Client: The target is a GIY-YIG domain-containing protein: MANLHYFYVLLCRDQSLYGGYTTDLKRREQEHNKGIGAKYTRAQARRPVKLIYAECFETRSDAMRAEALFKQQTRAQKDQYLANQGVRVPYDRRYRSVMIDKRGAGDESTE

The starting antibody Fv has heavy (H:) and light (L:) chains, each numbered sequentially: VH: QITLKESGPTLVKPTQTLTLTCTFSGFSLATSYGLYSWIRQPPGKALEWLASIDWDGQNNYNPSLKSRLTVTKDTSKNQVVLTMTNMDPVDTATYYCARYADGGFAYWGQGTLVTVSS VL: DIQMTQSPSSLSTSVGDRVTITCRASQDIDDFLAWYQQKPGKAPKLLIYDADTLQSGVASRFSGSGSGTDFTFTISSLQPEDVATYFCQQAFSTPFTFGQGTKLEIK

Computed backbone of the complex, before any changes:
Amino acid sequence: MANLHYFYVLLCRDQSLYGGYTTDLKRREQEHNKGIGAKYTRAQARRPVKLIYAECFETRSDAMRAEALFKQQTRAQKDQYLANQGVRVPYDRRYRSVMIDKRGAGDESTE
Amino acid sequence: QITLKESGPTLVKPTQTLTLTCTFSGFSLATSYGLYSWIRQPPGKALEWLASIDWDGQNNYNPSLKSRLTVTKDTSKNQVVLTMTNMDPVDTATYYCARYADGGFAYWGQGTLVTVSS
Amino acid sequence: DIQMTQSPSSLSTSVGDRVTITCRASQDIDDFLAWYQQKPGKAPKLLIYDADTLQSGVASRFSGSGSGTDFTFTISSLQPEDVATYFCQQAFSTPFTFGQGTKLEIK
Repeated sequence: MANLHYFYVLLCRDQSLYGGYTTDLKRREQEHNKGIGAKYTRAQARRPVKLIYAECFETRSDAMRAEALFKQQTRAQKDQYLANQGVRVPYDRRYRSVMIDKRGAGDESTE
Repeated sequence: QITLKESGPTLVKPTQTLTLTCTFSGFSLATSYGLYSWIRQPPGKALEWLASIDWDGQNNYNPSLKSRLTVTKDTSKNQVVLTMTNMDPVDTATYYCARYADGGFAYWGQGTLVTVSS
Repeated sequence: DIQMTQSPSSLSTSVGDRVTITCRASQDIDDFLAWYQQKPGKAPKLLIYDADTLQSGVASRFSGSGSGTDFTFTISSLQPEDVATYFCQQAFSTPFTFGQGTKLEIK
């Protein structure tokens, strides 16, 4: 089986947003919550985190490019991007995480 | 606009149990993310963090006071409740509820002075 | 527990002067430090978070710097409404702890 590659977004305990890359969303969220995920989530004031958004890609390079683009945005731009992707903003626990599959969909002119 | 308001007794006798309620307005505890906290300040002294509860209901307590503290969340009333047992005159302080956001305690109630004396 | 030590404990200066307050953590807290202003009878007000990031709605004369264990809070030009007590607070680990405060007065 080919590995799936994810760009993902966490909402942290302090309401900040963290963007990352992984091949296993569930494991990565657990690592962040244990304080072994990233430097950004090392502080107890930033845990627990909640995965609120992910994009699935066929390649690592595409997922990492999506991560890099997200990290360059201001908070207002990040909120607008997530809202455009279907995430409820202000963030609302009643809604499930939004998952976008970007594998191969671009060939169909769905724009 | 988010606001927080503490309510409860202002005078407590030694050994009694203190119960304070924080009522939130401008958002819903049932649907929002957040870290909700109790912090106290004895007259003329430093702030002391007591306890926090997060959106998943996980609690953190100041270890020096952990055996005396309970924090709970009532989403139907939009409230967070602090219970502190075996009150003593040294516990006389202003008690604040606060919400952690933006890397700090960005939202505070007005505070309530609790005096412990016989 | 992480101890937060502020210096000075009090300060008296003139309107327009530059004010500097320092905070030292007993261990490395990276940049997880906040600064608060508190006026008598009022709740603290968050001014700065993550050591150097200004909270929304806070005047630009306030600033912060530092990382690790040594942190500095600055008021570039003191105004009459800045008379208050100022506290640092670490958010790295529980128990979350505050500095003892610096009381700022105008001569």

Consultant: Every structure and effect on binding discussed here comes from computation, not experiment.

Client: Does combining H:Asn60Asp, H:Tyr100Phe and L:Thr94Pro raise, lower or preserve binding?

Consultant: It lowers predicted binding. H:Asp60 turns a hydrogen bond with target Arg13 into a salt bridge, and H:Phe100 still rests against target Asp14 and Ala45. Proline, lacking a hydroxyl and a backbone NH, loses both of L:Thr94's hydrogen bonds to target Gln44. That may be the cost, though no swap is isolated.

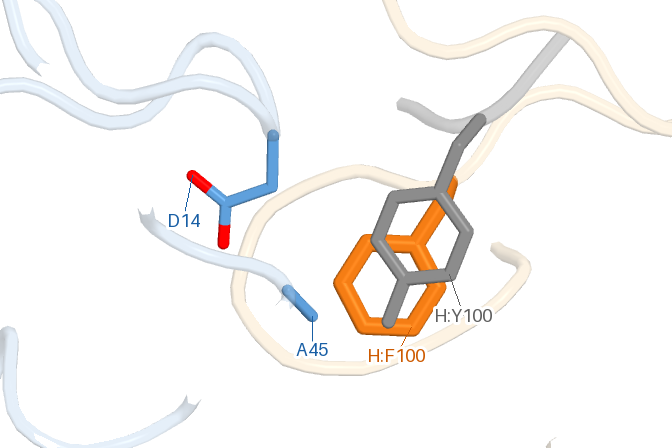
H:Tyr100Phe beside Asp14 and Ala45, with the old side chain gray, the new one orange and target residues blue. Dashes in these pictures mark polar contacts in a single prediction; the text counts only contacts that most of the models share.

Client: In which direction does H:Thr31Leu push binding?

Consultant: Sharply downward, in the prediction. Threonine lies against target Asp92 and Arg94, its backbone bonding to that of Arg93. The larger leucine may not fit, but no reliable pose emerges to show it.

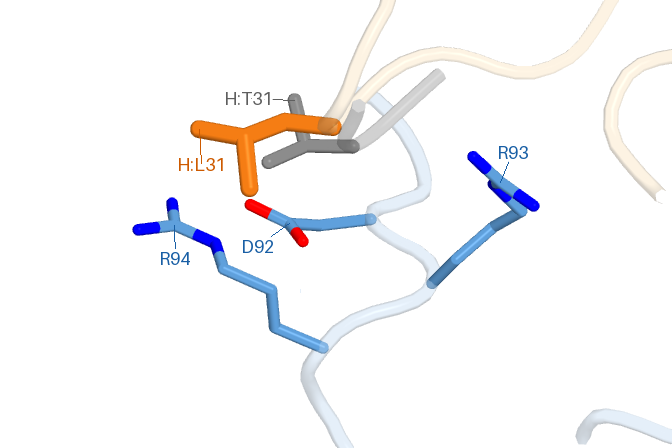
H:Thr31Leu overlaid on the earlier pose, near target Asp92, Arg93 and Arg94.

Client: Does the variant with H:Leu29Gln and H:Trp55Phe outperform the start?

Consultant: No, it is predicted to underperform. Both original residues hydrogen-bond to target Arg93 through their backbones, and the tryptophan also covers target Cys12, Arg13, Pro48 and Val49. A smaller ring might cover less, but the variant's placement is uncertain.

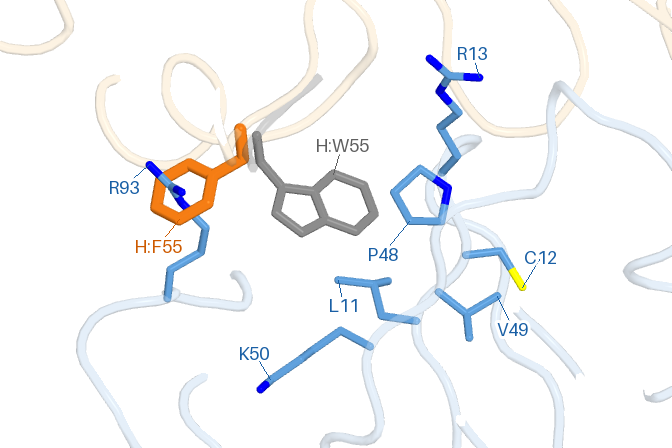
H:Trp55Phe overlaid on the earlier pose, near target Arg13, Pro48 and Arg93.

Client: Is H:Tyr33Gly likely to harm binding?

Consultant: No, it is predicted to help, and becomes the current lead. Tyrosine contacts target Leu11, Lys50 and Tyr91 through Arg93, whereas glycine only grazes Gln15. Three neighboring backbone bonds to target Arg93 vanish, but H:Asp56 gains a salt bridge to it, H:Leu35 reaches target Asp14 and H:Trp55 meets target Asp92. Removing the ring seemingly lets the loops settle differently.

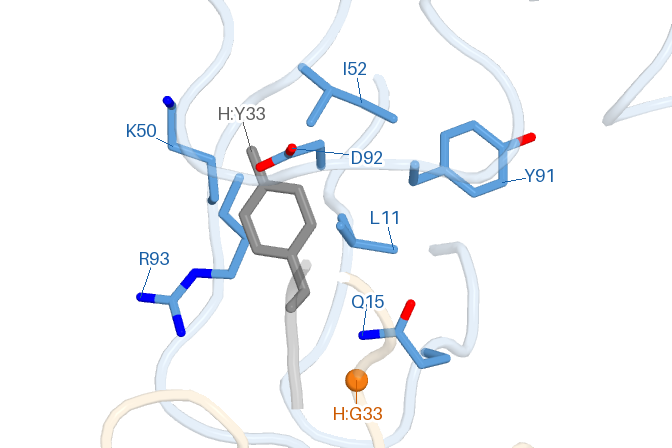
H:Tyr33Gly among target Leu11, Gln15, Lys50, Tyr91 and Arg93.

Client: Does H:Asp54Ile raise, lower or preserve that lead's binding?

Consultant: It lowers modelled binding greatly. Aspartate forms a salt bridge with target Arg13, a charge pairing that nonpolar isoleucine cannot supply. That is a plausible cause, although the new contacts are unresolved.

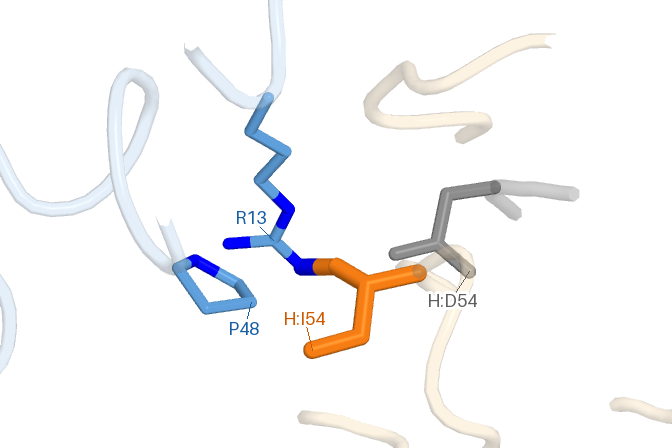
H:Asp54Ile with target Arg13 and Pro48.

Client: Which way do H:Gly33Ser and H:Asp102His together push binding?

Consultant: Far downward, as computed, with no dependable pose. Serine adds a side chain near target Gln15. Histidine replaces an aspartate that bonds to the backbones of target Asp14 and Ser16 and pairs with Arg75. Either swap could be responsible.

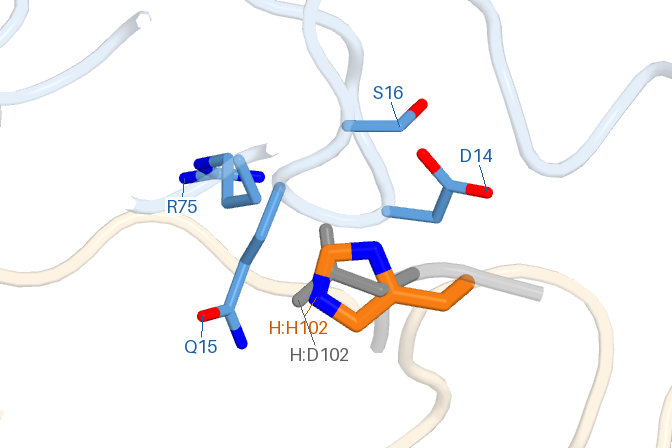
H:Asp102His with target Asp14, Gln15, Ser16 and Arg75.

Client: Is it fair to say H:Tyr100Val outperforms the current lead?

Consultant: No, it is predicted to fall far behind. This CDR-H3 tyrosine lies against target Asp14 and Ala45. Short, branched valine probably cannot span that surface, though its position is uncertain.

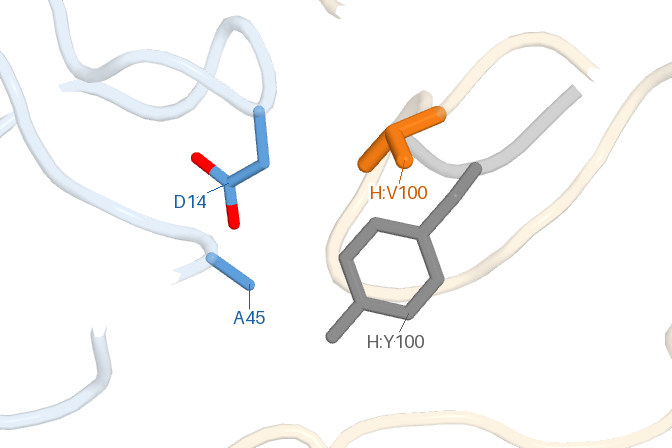
H:Tyr100Val with target Asp14 and Ala45.

Client: Are H:Thr31Ile, H:Gly33Val and H:Asn60Ile together likely to be harmful?

Consultant: Yes, the expected harm is large. H:Ile31, like threonine, only skims the target around Tyr91, while H:Val33 presses closer to target Gln15. H:Ile60 touches target Arg13 but loses asparagine's hydrogen bond. Neighboring contacts shift too, so the lost bond is only one suspect.

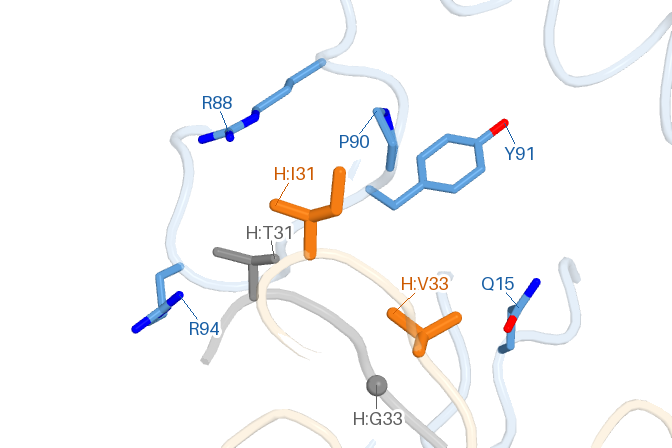
H:Thr31Ile and H:Gly33Val near target Gln15, Arg88, Pro90 and Tyr91.

Client: Does pairing H:Ala101His with H:Asp102Arg raise, lower or preserve binding?

Consultant: It raises predicted binding, and both swaps join the current lead. Alanine scarcely reaches target Asp14, whereas histidine sits against Gln15. H:Arg102 keeps the backbone bond to target Asp14 and lies along Gln15 and Arg75. Added packing may outweigh trading the Arg75 salt bridge for adjacent positive charges, but neither swap can be credited alone.

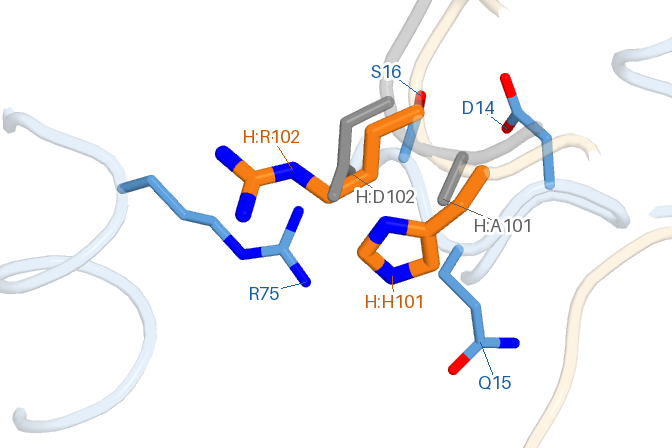
H:Ala101His and H:Asp102Arg with target Asp14, Gln15 and Arg75.

Client: In which direction do H:Ala30Tyr and L:Phe32Lys move binding?

Consultant: Downward, in the model. H:Tyr30 hydrogen-bonds to target Arg94, which alanine only brushes. L:Lys32 keeps contact with target Tyr40 and Ala43 and bonds to the Lys39 backbone, but puts positive charge beside Arg46, where phenylalanine rests. Repulsion could explain the loss, though the tyrosine may contribute.

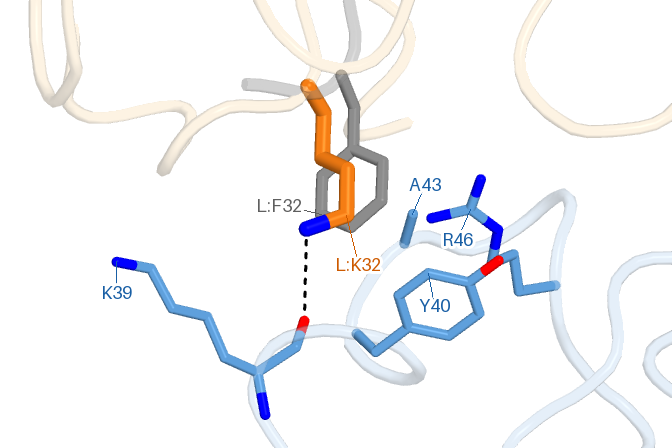
L:Phe32Lys with target Lys39, Tyr40, Ala43 and Arg46.

Client: Does L:Phe32His outperform the current lead?

Consultant: Yes, it is predicted to, and it is carried forward. Histidine gives up phenylalanine's contact with target Arg46, retains Tyr40 and Ala43, and bonds to the Lys39 backbone. Being mostly neutral, it plausibly offers lysine's hydrogen bond without the repulsion.

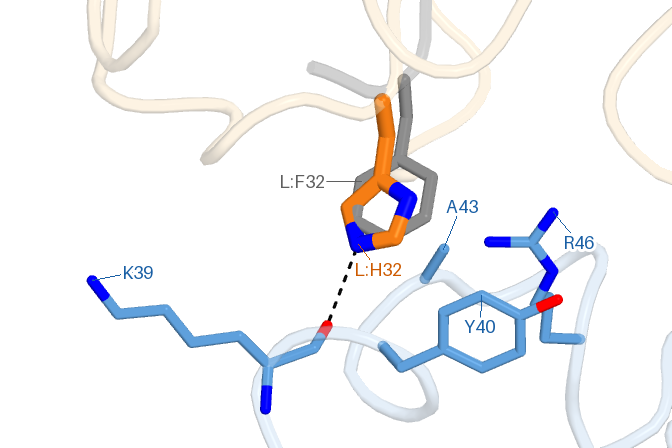
L:Phe32His with target Lys39, Tyr40, Ala43 and Arg46.

Client: Is combining H:Leu35Gln, L:Phe92Tyr and L:Ser93Asn likely to hurt?

Consultant: Yes, predicted binding drops steeply. In the current lead, H:Leu35 contacts target Arg13 and Asp14, L:Phe92 meets target Arg42, and L:Ser93 meets target Gln44. Without a trustworthy pose for the variant, the contacts cannot identify the cause.

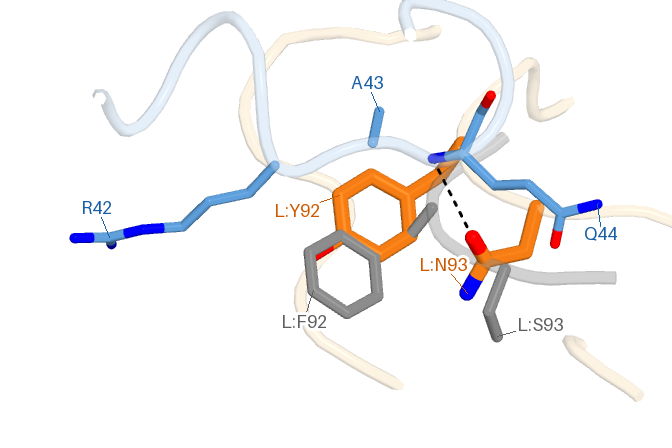
L:Phe92Tyr and L:Ser93Asn with target Arg42, Ala43 and Gln44.

Client: Does H:Gly33Tyr raise, lower or preserve binding?

Consultant: It lowers computed binding. Tyrosine recovers its broad contact with the target, including Lys50 and Tyr91, but H:Gly34 loses its backbone bond to target Arg13 and H:Leu35 leaves target Asp14. How the loop sits appears to matter more than how much one ring touches.

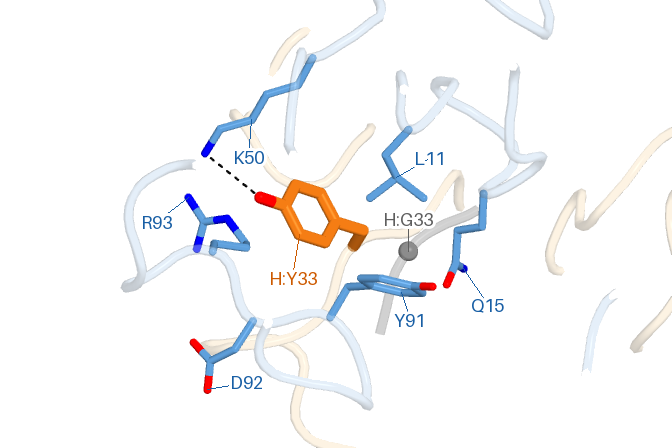
H:Gly33Tyr among target Leu11, Gln15, Lys50, Tyr91 and Arg93.

Client: Which way does L:Phe92Asn push binding?

Consultant: Predicted binding stays about level, so the current lead stands. Packing against target Arg42 goes, as does L:Ser93's contact with target Gln44. The backbone bond from L:92 to Gln44 survives, suggesting the ring is dispensable.

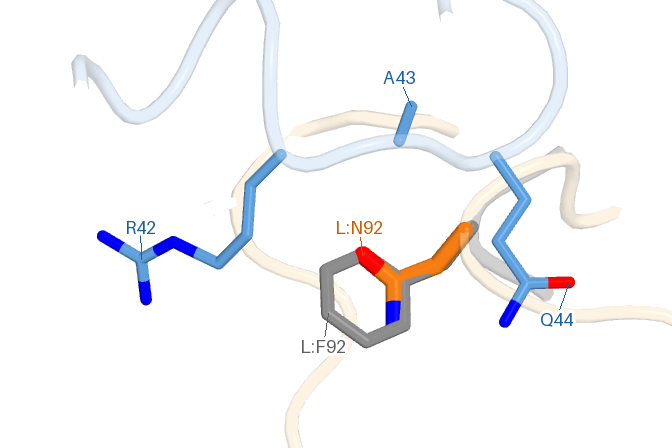
L:Phe92Asn with target Arg42, Ala43 and Gln44.

Client: Does the variant with H:Trp55Tyr, H:His101Tyr and L:Phe92Ile outperform the current lead?

Consultant: Yes, by prediction, and all three are kept. Tryptophan lies against target Asp92 through Arg94, while H:Tyr55 hydrogen-bonds to Asp92 and Arg94. H:Tyr101 maintains contact with target Gln15, L:Ile92 preserves those with target Arg42 and Gln44, and L:Asp30 gains packing against Arg42. The new bonds may help, but their share is not isolated.

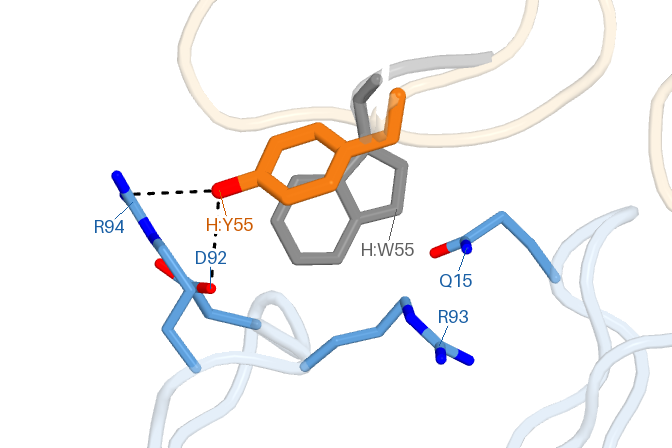
H:Trp55Tyr with target Asp92, Arg93 and Arg94.

Client: Are H:Asp56Lys and L:Ser93Arg likely to be harmful?

Consultant: Yes, severely so in the prediction. Lysine reverses the charge that pairs with target Arg93, and arginine replaces a small serine against target Gln44. Repulsion and crowding are plausible, but no clear pose confirms either.

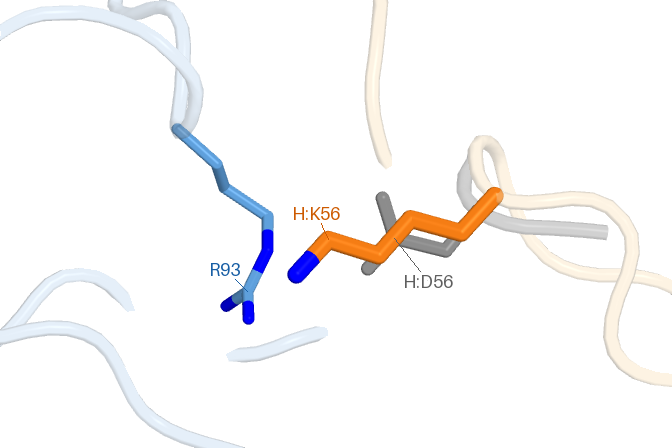
H:Asp56Lys overlaid on the earlier pose, beside target Arg93.

Client: Which design comes out best overall?

Consultant: The one carrying H:Tyr33Gly, H:Trp55Tyr, H:Ala101Tyr, H:Asp102Arg, L:Phe32His and L:Phe92Ile. Its interface is confidently modelled, and it is predicted to bind far better than the start: VH: QITLKESGPTLVKPTQTLTLTCTFSGFSLATSGGLYSWIRQPPGKALEWLASIDYDGQNNYNPSLKSRLTVTKDTSKNQVVLTMTNMDPVDTATYYCARYYRGGFAYWGQGTLVTVSS VL: DIQMTQSPSSLSTSVGDRVTITCRASQDIDDHLAWYQQKPGKAPKLLIYDADTLQSGVASRFSGSGSGTDFTFTISSLQPEDVATYFCQQAISTPFTFGQGTKLEIK

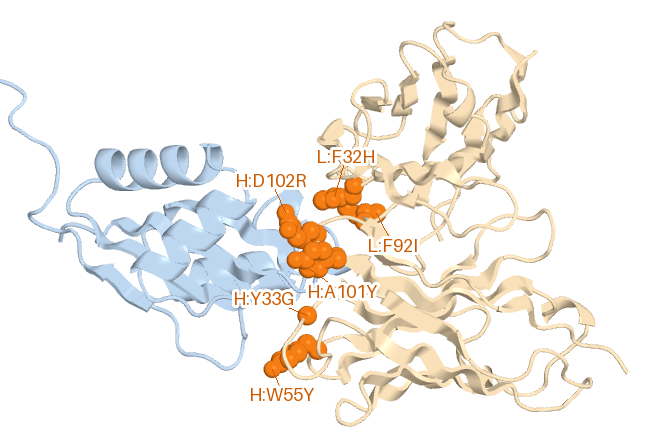
The final complex, with the target pale blue, the binder pale orange and side chains that differ from the start as orange spheres.

Client: What does this target want from a binder?

Consultant: The predictions favor acidic partners for several target arginines: H:Asp54 for Arg13, H:Asp56 for Arg93, L:Asp30 for Arg42 and L:Asp50 for Arg46, the last two judged from structure alone. Target Arg75 is an exception, tolerating H:Arg102.

Around target Arg13 to Gln15, they favor glycine at H:33, leucine at H:35, a hydrogen-bonding asparagine at H:60 and rings at H:100 and H:101. Polar rings suit H:55, facing target Asp92 and Arg94, and L:32, facing the target's Lys39 backbone. Target Gln44 is held by L:Thr94 and the backbone of L:92, whose side chain has some latitude.

They disfavor leucine at H:31, tyrosine at H:33, isoleucine at H:54 and valine at H:100. Combined swaps also caution, less firmly, against proline at L:94 and positive charge beside target Arg46 or Arg93.